# Varying a minibinder against a rhomboid family membrane protein

The surface that the binder covered was a largely nonpolar patch formed by neighbouring helices of the target, a rhomboid family integral membrane protein from Euzebya. Alanines and glycines made up much of its floor, larger aliphatic and aromatic side chains rose around them, and charged residues lay at the edges.

Target sequence: MTHPLLRRVRSLVNPIGPLDVRLATAWRRLIRRHPALDALAVNTTDLGSMYTVAGAAGLLAALGRRRDAADLAIVGTAAWFIGQESKRVFNRRRPFEADPALERLIKPPTGSSFPSGHATVAAAMATLMTRRSAGGRRWPWTAIAVWVPLTRIHVGVHYPGDTAAGAVLGWSIARSVERLVTTTRD

Starting sequence of the 63-residue minibinder: DEEERRKRTFFFISFLRYLIARARGDRKKAEELLRILERFIRENGVDEETRSFFELFVIVFSR

Predicted complex (target, then binder):
């Protein structure tokens, strides 16, 4: 049985489909000609994984920033879970599943293409940590939030729309969770 | 399918509560939740990725 809200959300995503296919095809044709870019994307795409969240939290804790480490772990975990559960609402085929010419460079992820979990986690981390960083220390986080979506497109497992939606979702989760965590400390 | 969803939700909520307890410095609550999470993993299992980051977070926050 299809939930009425689910039908409305799906209708908002449908118009993105044709543009996404054209963009993924163009990316494959124009960008994915260089073997070094393939290796770079494959080896850095997990910057949007929970391993990065844990590693960053560990580093923050080691630097004496245990509160920031805990908040990062909370935001990242919420982003991961909500991202994974959001995939259950959609049934979008991934680029490599829909078109063999859009071959994947990594082990096939499970579940819906939409939204991108890595993009969600990367955006959530960056949103929190740019607010917790001063000056130039914000740039590595911003770079991760931009680079991770590009790697997901490059390795053939997500459309640009999947990553854009993931980024919006991750930003929203981070802003909501941070407000909640900050309020409860007072 | 529904039971698997309930298990995922229980683990996720318990894990968030553990992290929040650590963030607040509530050591007693954090240790209680850690025992619950470790028992859950023993009895039900979790996927390899989830187990890996759970263990890393426990290491980070148990010191």
């Amino acid at each position: 049985m299809t939930h009425p809200l689910l039908r409305r959300v799906r209708s908002l995503v449908n118009p993105i489909g044709p543009l996404d296919v054209r963009l993924a095809t163009a990316w494959r044709r124009l960008i994915r000609r260089h073997p070094a870019l393939d290796a770079l994307a494959v080896n850095t795409t997990d910057l949007g994984s929970m391993y990065t969240v844990a590693g960053a939290a560990g580093l923050l804790a080691a630097l004496g920033r245990r509160r920031d480490a805990a908040d990062l772990a909370i935001v990242g975990t919420a982003a991961w879970f909500i991202g994974q559960e959001s995939k259950r609402v959609f049934n979008r085929r991934r680029p490599f599943e829909a078109d063999p010419a859009l071959e994947r460079l990594i082990k096939p992820p499970t579940g819906s293409s939409f939204p991108s979990g890595h993009a969600t986690v990367a955006a959530a981390m960056a949103t929190l940590m740019t607010r917790r960083s001063a000056g130039g220390r914000r740039w590595p986080w911003t770079a991760i939030a931009v680079w991770v979506p590009l790697t997901r497109i490059h390795v053939g497992v997500h459309y640009p729309g999947d990553t854009a939606a993931g980024a919006v979702l991750g930003w929203s989760i981070a802003r909501s969770v941070e407000r909640l965590v900050t309020t409860t400390r007072d | 399918d529904e039971e698997e969803r309930r298990k995922r939700t229980f683990f996720f909520i318990s894990f968030l509560r553990y992290l929040i307890a650590r963030a607040r410095g509530d050591r007693k609550k954090a240790e209680e939740l850690l025992r619950i999470l470790e028992r859950f993993i023993r009895e039900n299992g979790v996927d390899e990725e989830t187990r890996s980051f759970f263990e890393l977070f426990v290491i980070v926050f148990s010191r």

All structures and outcomes described here were computed, and none was measured in an experiment.

The binder met the patch with two helices. On helix 1, Phe12, Phe15, Leu16, Leu19 and Ile20 lay along the target stretch from Ala73 to Phe81, while Arg8 formed a salt bridge with target Glu85. On helix 3, Glu49, Ser52, Phe53, Leu56, Phe57, Val60 and Phe61 followed a track from target Met50 and Tyr51 to target Ala69 and Ala70. Each design was made from the best one so far, called the incumbent, and compared with it.

## F57L/V60A

Binder Phe57 sat among target Met50, Val53, Ala54 and Ala73. One turn along helix 3, Val60 rested against target Gly58 and made a backbone hydrogen bond to target Arg66. The substitutions shrank both side chains, to leucine and alanine respectively.

The design scored below the incumbent and was set aside. Leu57 still reached target Ala54 and Ala73 but lost Met50 and Val53, and Ala60 only grazed target Gly58 and Ala61. Binder Phe53 also lost touch with target Trp80. A floor of small residues probably needed the binder to supply the bulk, although the cost could not be divided between the substitutions.

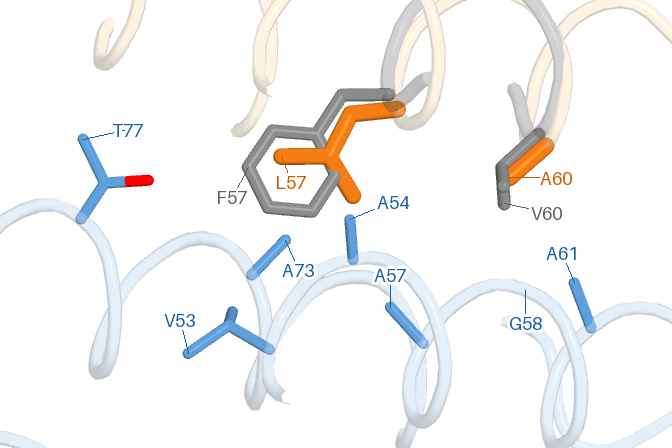
F57L/V60A, with old side chains in gray, new ones in orange, and target residues including Val53, Ala54, Gly58 and Ala73 in blue. In every panel, a dashed line is a polar contact in that particular model; the description keeps to bonds found in a majority of the models.

## F53P

Binder Phe53, within helix 3, lay against target Met50 and Trp80. It was replaced by proline.

Predicted binding was greatly reduced, and the incumbent stayed. Pro53 touched target Met50 and Tyr51. Contacts on binder helix 1 shifted too: Thr9 met target Phe81, Phe12 traded target Ala78 for Trp80, and Leu16 picked up Ala78. Proline lacks the amide hydrogen that a helix uses for hydrogen bonding, so a disturbed backbone was a likely cause. The result did not establish that the aromatic ring itself was needed.

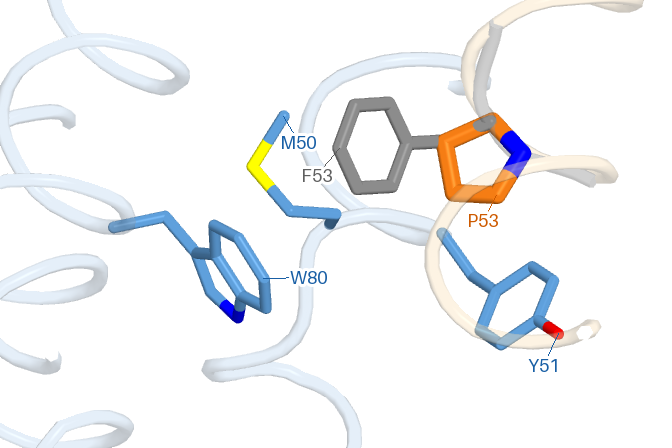
F53P beside target Met50, Tyr51 and Trp80.

## F12M/A23Y

On binder helix 1, Phe12 contacted target Thr77, Ala78 and Phe81, while Ala23 only brushed target Arg67, Ala70, Asp71 and Ile74. The first became a flexible methionine and the second a much larger tyrosine.

This pair underperformed the incumbent in silico by a wide margin and was dropped. Met12 kept only target Phe81. Tyr23 lay against target Arg67 and Ala70 and hydrogen-bonded to the arginine, but binder Phe61 lost target Ala69. The tyrosine may have crowded this end of the interface, though this design alone could not separate the substitutions. A new hydrogen bond was evidently no guarantee of a better design.

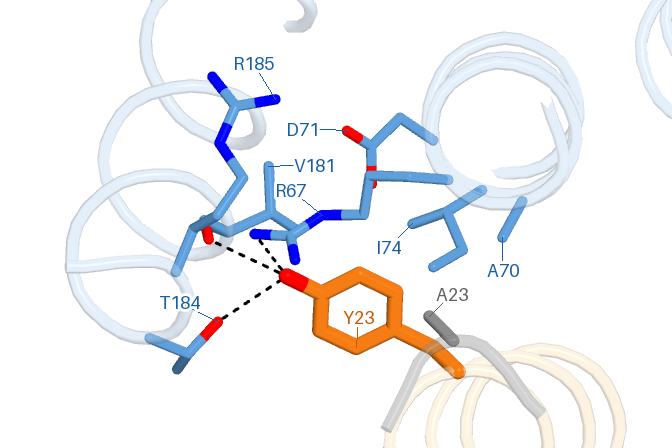
A23Y with target residues including Arg67, Ala70, Asp71 and Ile74.

## L19M/V60E

Binder Leu19, which leaned on target Ala73 and Ile74, became methionine. Binder Val60, over target Gly58, became glutamate.

The substitutions were predicted to weaken binding severely, and neither was kept. The binder could not be placed reliably on the target, so there were no new contacts to read. Burying a carboxylate against a nonpolar floor would be costly because the charge must give up its water. That made Glu60 the more plausible cause, but a contribution from Met19 remained possible.

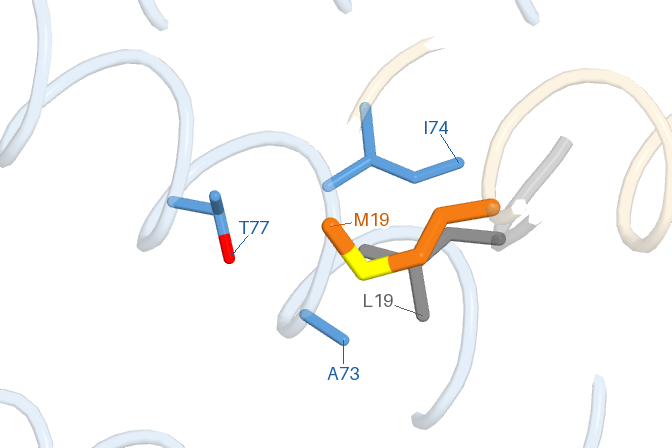
L19M near target Ala73, Ile74 and Thr77.

## I20P

Binder Ile20, in the later part of helix 1, made a nonpolar contact with target Ile74. This design put proline there.

It scored far below the incumbent and was discarded, with no dependable bound arrangement emerging. Proline probably disrupted the helix that presented binder Leu16 and Leu19 to the target, in addition to removing the isoleucine side chain.

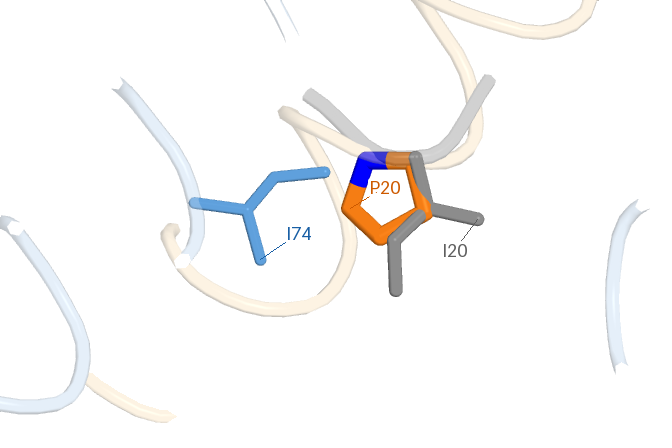
I20P next to target Ile74.

## A23Y/F57R

Tyrosine again replaced binder Ala23, which lay lightly against the target near Arg67 and Ala70. Alongside it, arginine replaced binder Phe57 in the hollow lined by target Met50, Val53, Ala54 and Ala73.

Predicted binding fell sharply, leaving the incumbent in place, and the position of the binder became uncertain. The nonpolar hollow offered no obvious partner for a positive charge, so Arg57 was probably a poor match. Tyr23 had now appeared in two much poorer designs, however, and may have shared the responsibility.

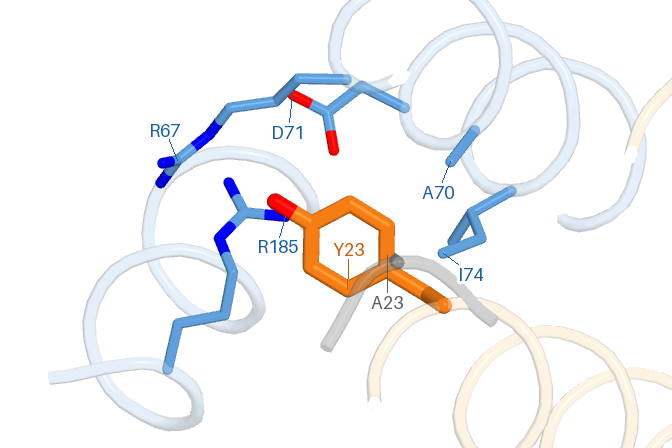
A23Y with target Arg67, Ala70, Asp71, Ile74 and Arg185.

## E49Q/F57Y

Binder Glu49, which rested on target Tyr51, became the uncharged glutamine. Binder Phe57 became tyrosine, adding a hydroxyl to the ring held among target Met50, Val53, Ala54 and Ala73.

The design underperformed heavily in silico and was not carried forward. Tyr57 kept the contacts of the phenylalanine and added a hydrogen bond to target Thr77. Gln49 left target Tyr51 and only skimmed Trp80, while binder Leu16 lost target Ile74. Accommodating the hydroxyl may have nudged helix 1 out of place, or the loss at position 49 may have mattered more. These modest contact changes did not fully explain so large a drop.

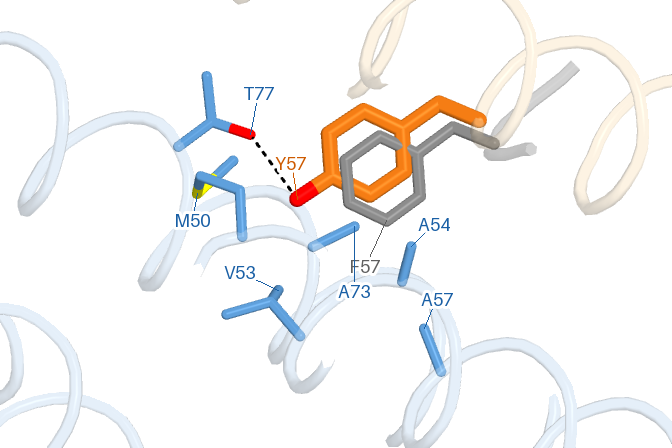
F57Y among target Met50, Val53, Ala54, Ala57, Ala73 and Thr77.

## S52K/F53K

Two neighbours on binder helix 3 both became lysine. Ser52 had touched target Tyr51, and Phe53 had touched target Met50 and Trp80.

The pair was predicted to weaken binding greatly and was rejected. No trustworthy placement of the binder was found. Adjacent positive charges probably suited this patch of methionine and aromatic rings poorly, although neither lysine was tried alone.

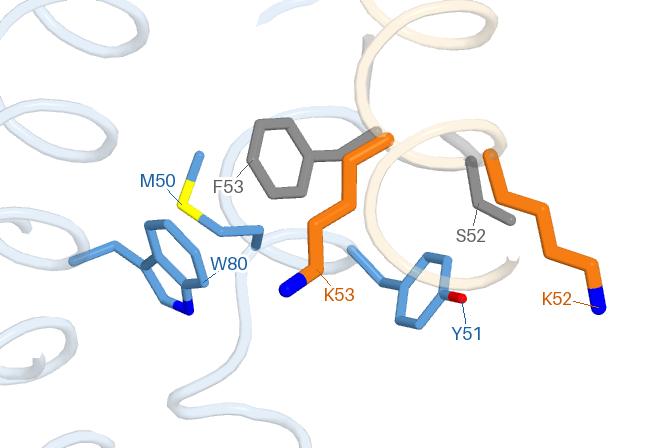
S52K/F53K facing target Met50, Tyr51 and Trp80.

## V60I

Binder Val60 covered target Gly58, with a backbone hydrogen bond to target Arg66. Isoleucine kept its branched, nonpolar character and added one carbon.

Predicted binding improved, and this design became the incumbent. Ile60 spread across target Ala54, Ala57 and Gly58, and binder Ala23 gained a backbone hydrogen bond to target Arg67. Glycine leaves a dip in a helix surface, which the longer side chain probably filled more completely. That reading also agreed with the poorer designs that had carried a small alanine or a charged glutamate here.

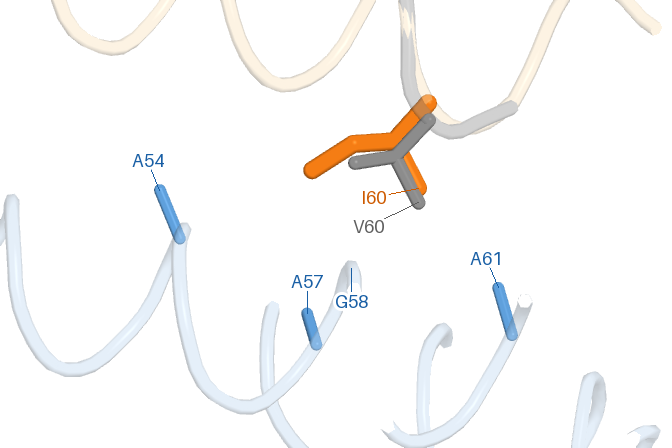
V60I over target Ala54, Ala57, Gly58 and Ala61.

## R5H/F53A

With Ile60 in place, binder Arg5, which had no lasting target contact near the start of helix 1, became histidine. Binder Phe53, against target Met50 and Trp80, was cut back to alanine.

The design scored above the incumbent and replaced it, so R5H/F53A/V60I was carried forward. His5 hydrogen-bonded to target Glu85 and lay against Arg88, while Ala53 kept only target Met50. Binder helix 1 also gained contacts: Thr9 with target Phe81, Leu16 with target Ala78, and Leu19 with target Thr77.

A mostly neutral histidine may have approached target Arg88 more easily than arginine could. Alanine, which favors helices and carries no charge, avoided the likely problems of proline and lysine at position 53, and its small size may have let helix 1 settle closer. Neither substitution could be credited alone.

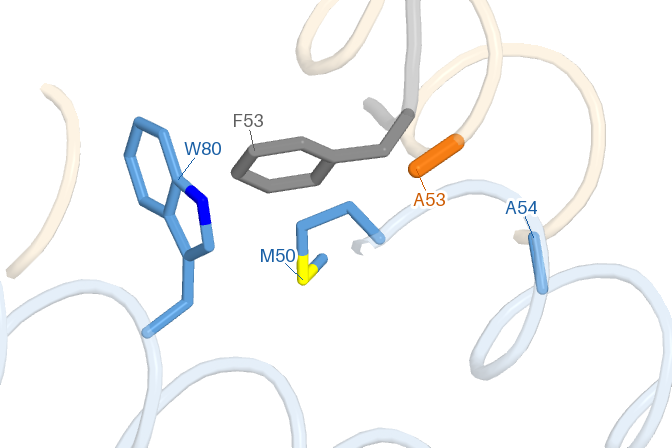
F53A beside target Met50, Ala54 and Trp80.

## L56M

Binder Leu56, in the middle of helix 3, contacted target Ala54. It was exchanged for the unbranched methionine.

Predicted binding was essentially unchanged, and the incumbent kept its leucine. Met56 touched the same target alanine, which suggested that either nonpolar side chain of this size could cover the spot.

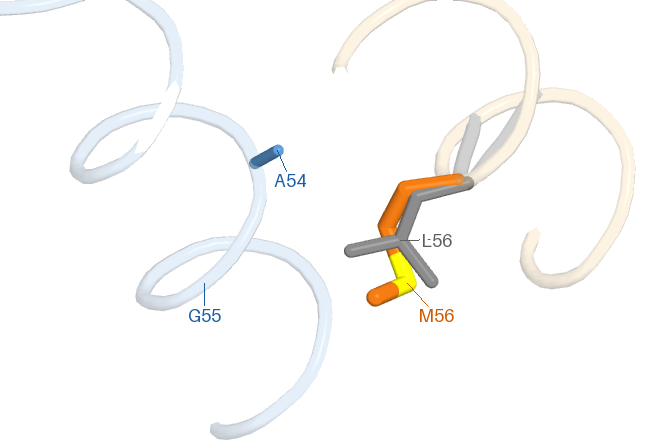
L56M near target Ala54 and Gly55.

## T9V

Binder Thr9 lay against the ring of target Phe81. Valine preserved its shape while replacing the hydroxyl with a methyl group.

The design scored about level with the incumbent and was not adopted. Val9 met target Phe81 as well, so the contact probably depended more on a small branched shape than on polarity.

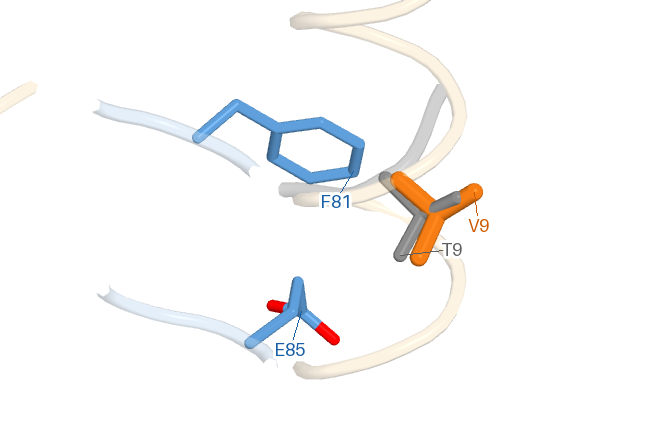
T9V with target Phe81 and Glu85.

## F12M

In the incumbent, binder Phe12 touched target Thr77, Trp80 and Phe81. Methionine was now tried there on its own.

The substitution was predicted neither to strengthen nor to weaken binding appreciably, and phenylalanine stayed. Met12 held only target Phe81, while binder Thr9 lost that same residue and binder Leu16 lost target Ile74. The contacts did not explain why these losses cost so little. The result pointed toward Tyr23 as the main liability in F12M/A23Y, with the caution that the surrounding binder sequence had since changed.

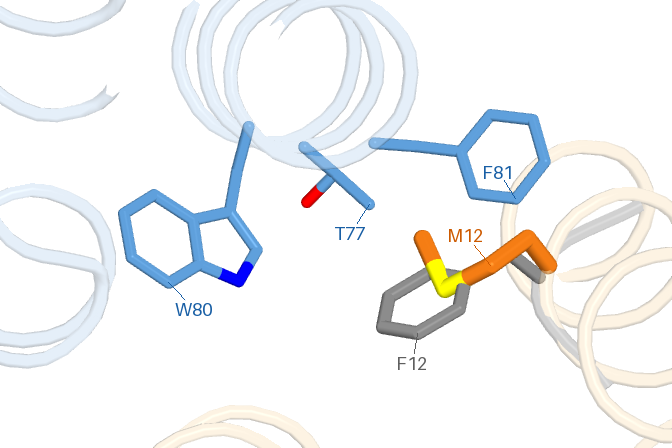
F12M against target Thr77, Trp80 and Phe81.

## D1S/F12M

Asp1, at the binder's amino terminus, had no persistent contact with the target and became serine. Methionine again replaced binder Phe12 beside target Thr77, Trp80 and Phe81.

In silico, the pair roughly matched the incumbent, which was retained. Ser1 did not engage the target, Met12 touched only target Phe81, and binder Thr9 and Leu16 lost the same contacts as with F12M alone. The terminal substitution therefore appeared to add little.

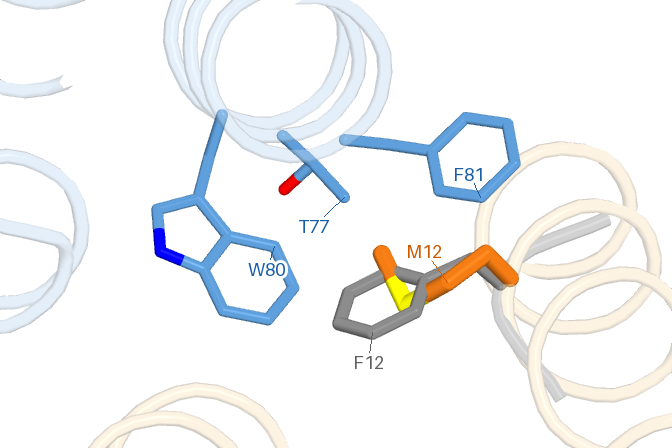
F12M, from the D1S/F12M design, with target Thr77, Trp80 and Phe81.

## R22V

Binder Arg22, late in helix 1, made no sustained contact with the target. Valine shortened the side chain and removed its charge.

Predicted binding remained about the same, and the substitution was not kept. Val22 did not engage the target either, so the position probably lay outside the working interface.

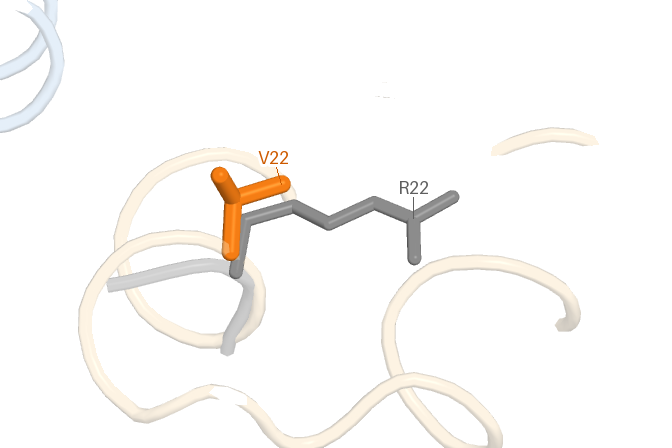
R22V on the binder, with no target residue close enough to be drawn.

## The resulting design and what the target favored

The best design overall carried R5H/F53A/V60I. It scored far above the starting design, and its interface was predicted with confidence.

Final sequence: DEEEHRKRTFFFISFLRYLIARARGDRKKAEELLRILERFIRENGVDEETRSAFELFVIIFSR

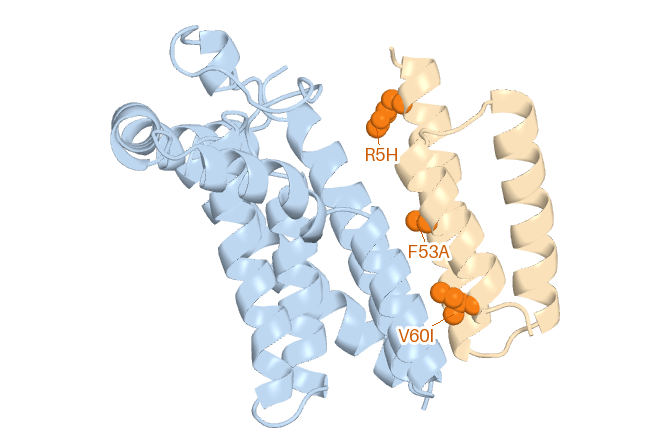
The whole final complex, with the target in pale blue, the binder in pale orange and the R5H/F53A/V60I side chains as orange spheres.

The predictions favored two unbroken helices presenting a nonpolar face. On binder helix 1, Phe12, Phe15, Leu16, Leu19 and Ile20 covered the target ridge from Ala73 to Phe81. On helix 3, Leu56, Phe57, Ile60 and Phe61 supplied bulk to the floor of alanine and glycine. Isoleucine at position 60 was the only gain traced to a single substitution. Phenylalanine fared best at position 57, although each alternative came with a second change.

The preferred binder also combined His5, next to target Glu85 and Arg88, with a small, helix-friendly Ala53 over target Met50. Methionine at binder position 12 or 56, valine at 9 or 22, and serine at 1 were tolerated without benefit. The predictions argued against proline within either contact helix. On the less direct evidence of paired substitutions, they also disfavored a bulky tyrosine at binder position 23, smaller side chains at 57 and 60, and charges at 53, 57 or 60, where the binder faced the target's nonpolar surface.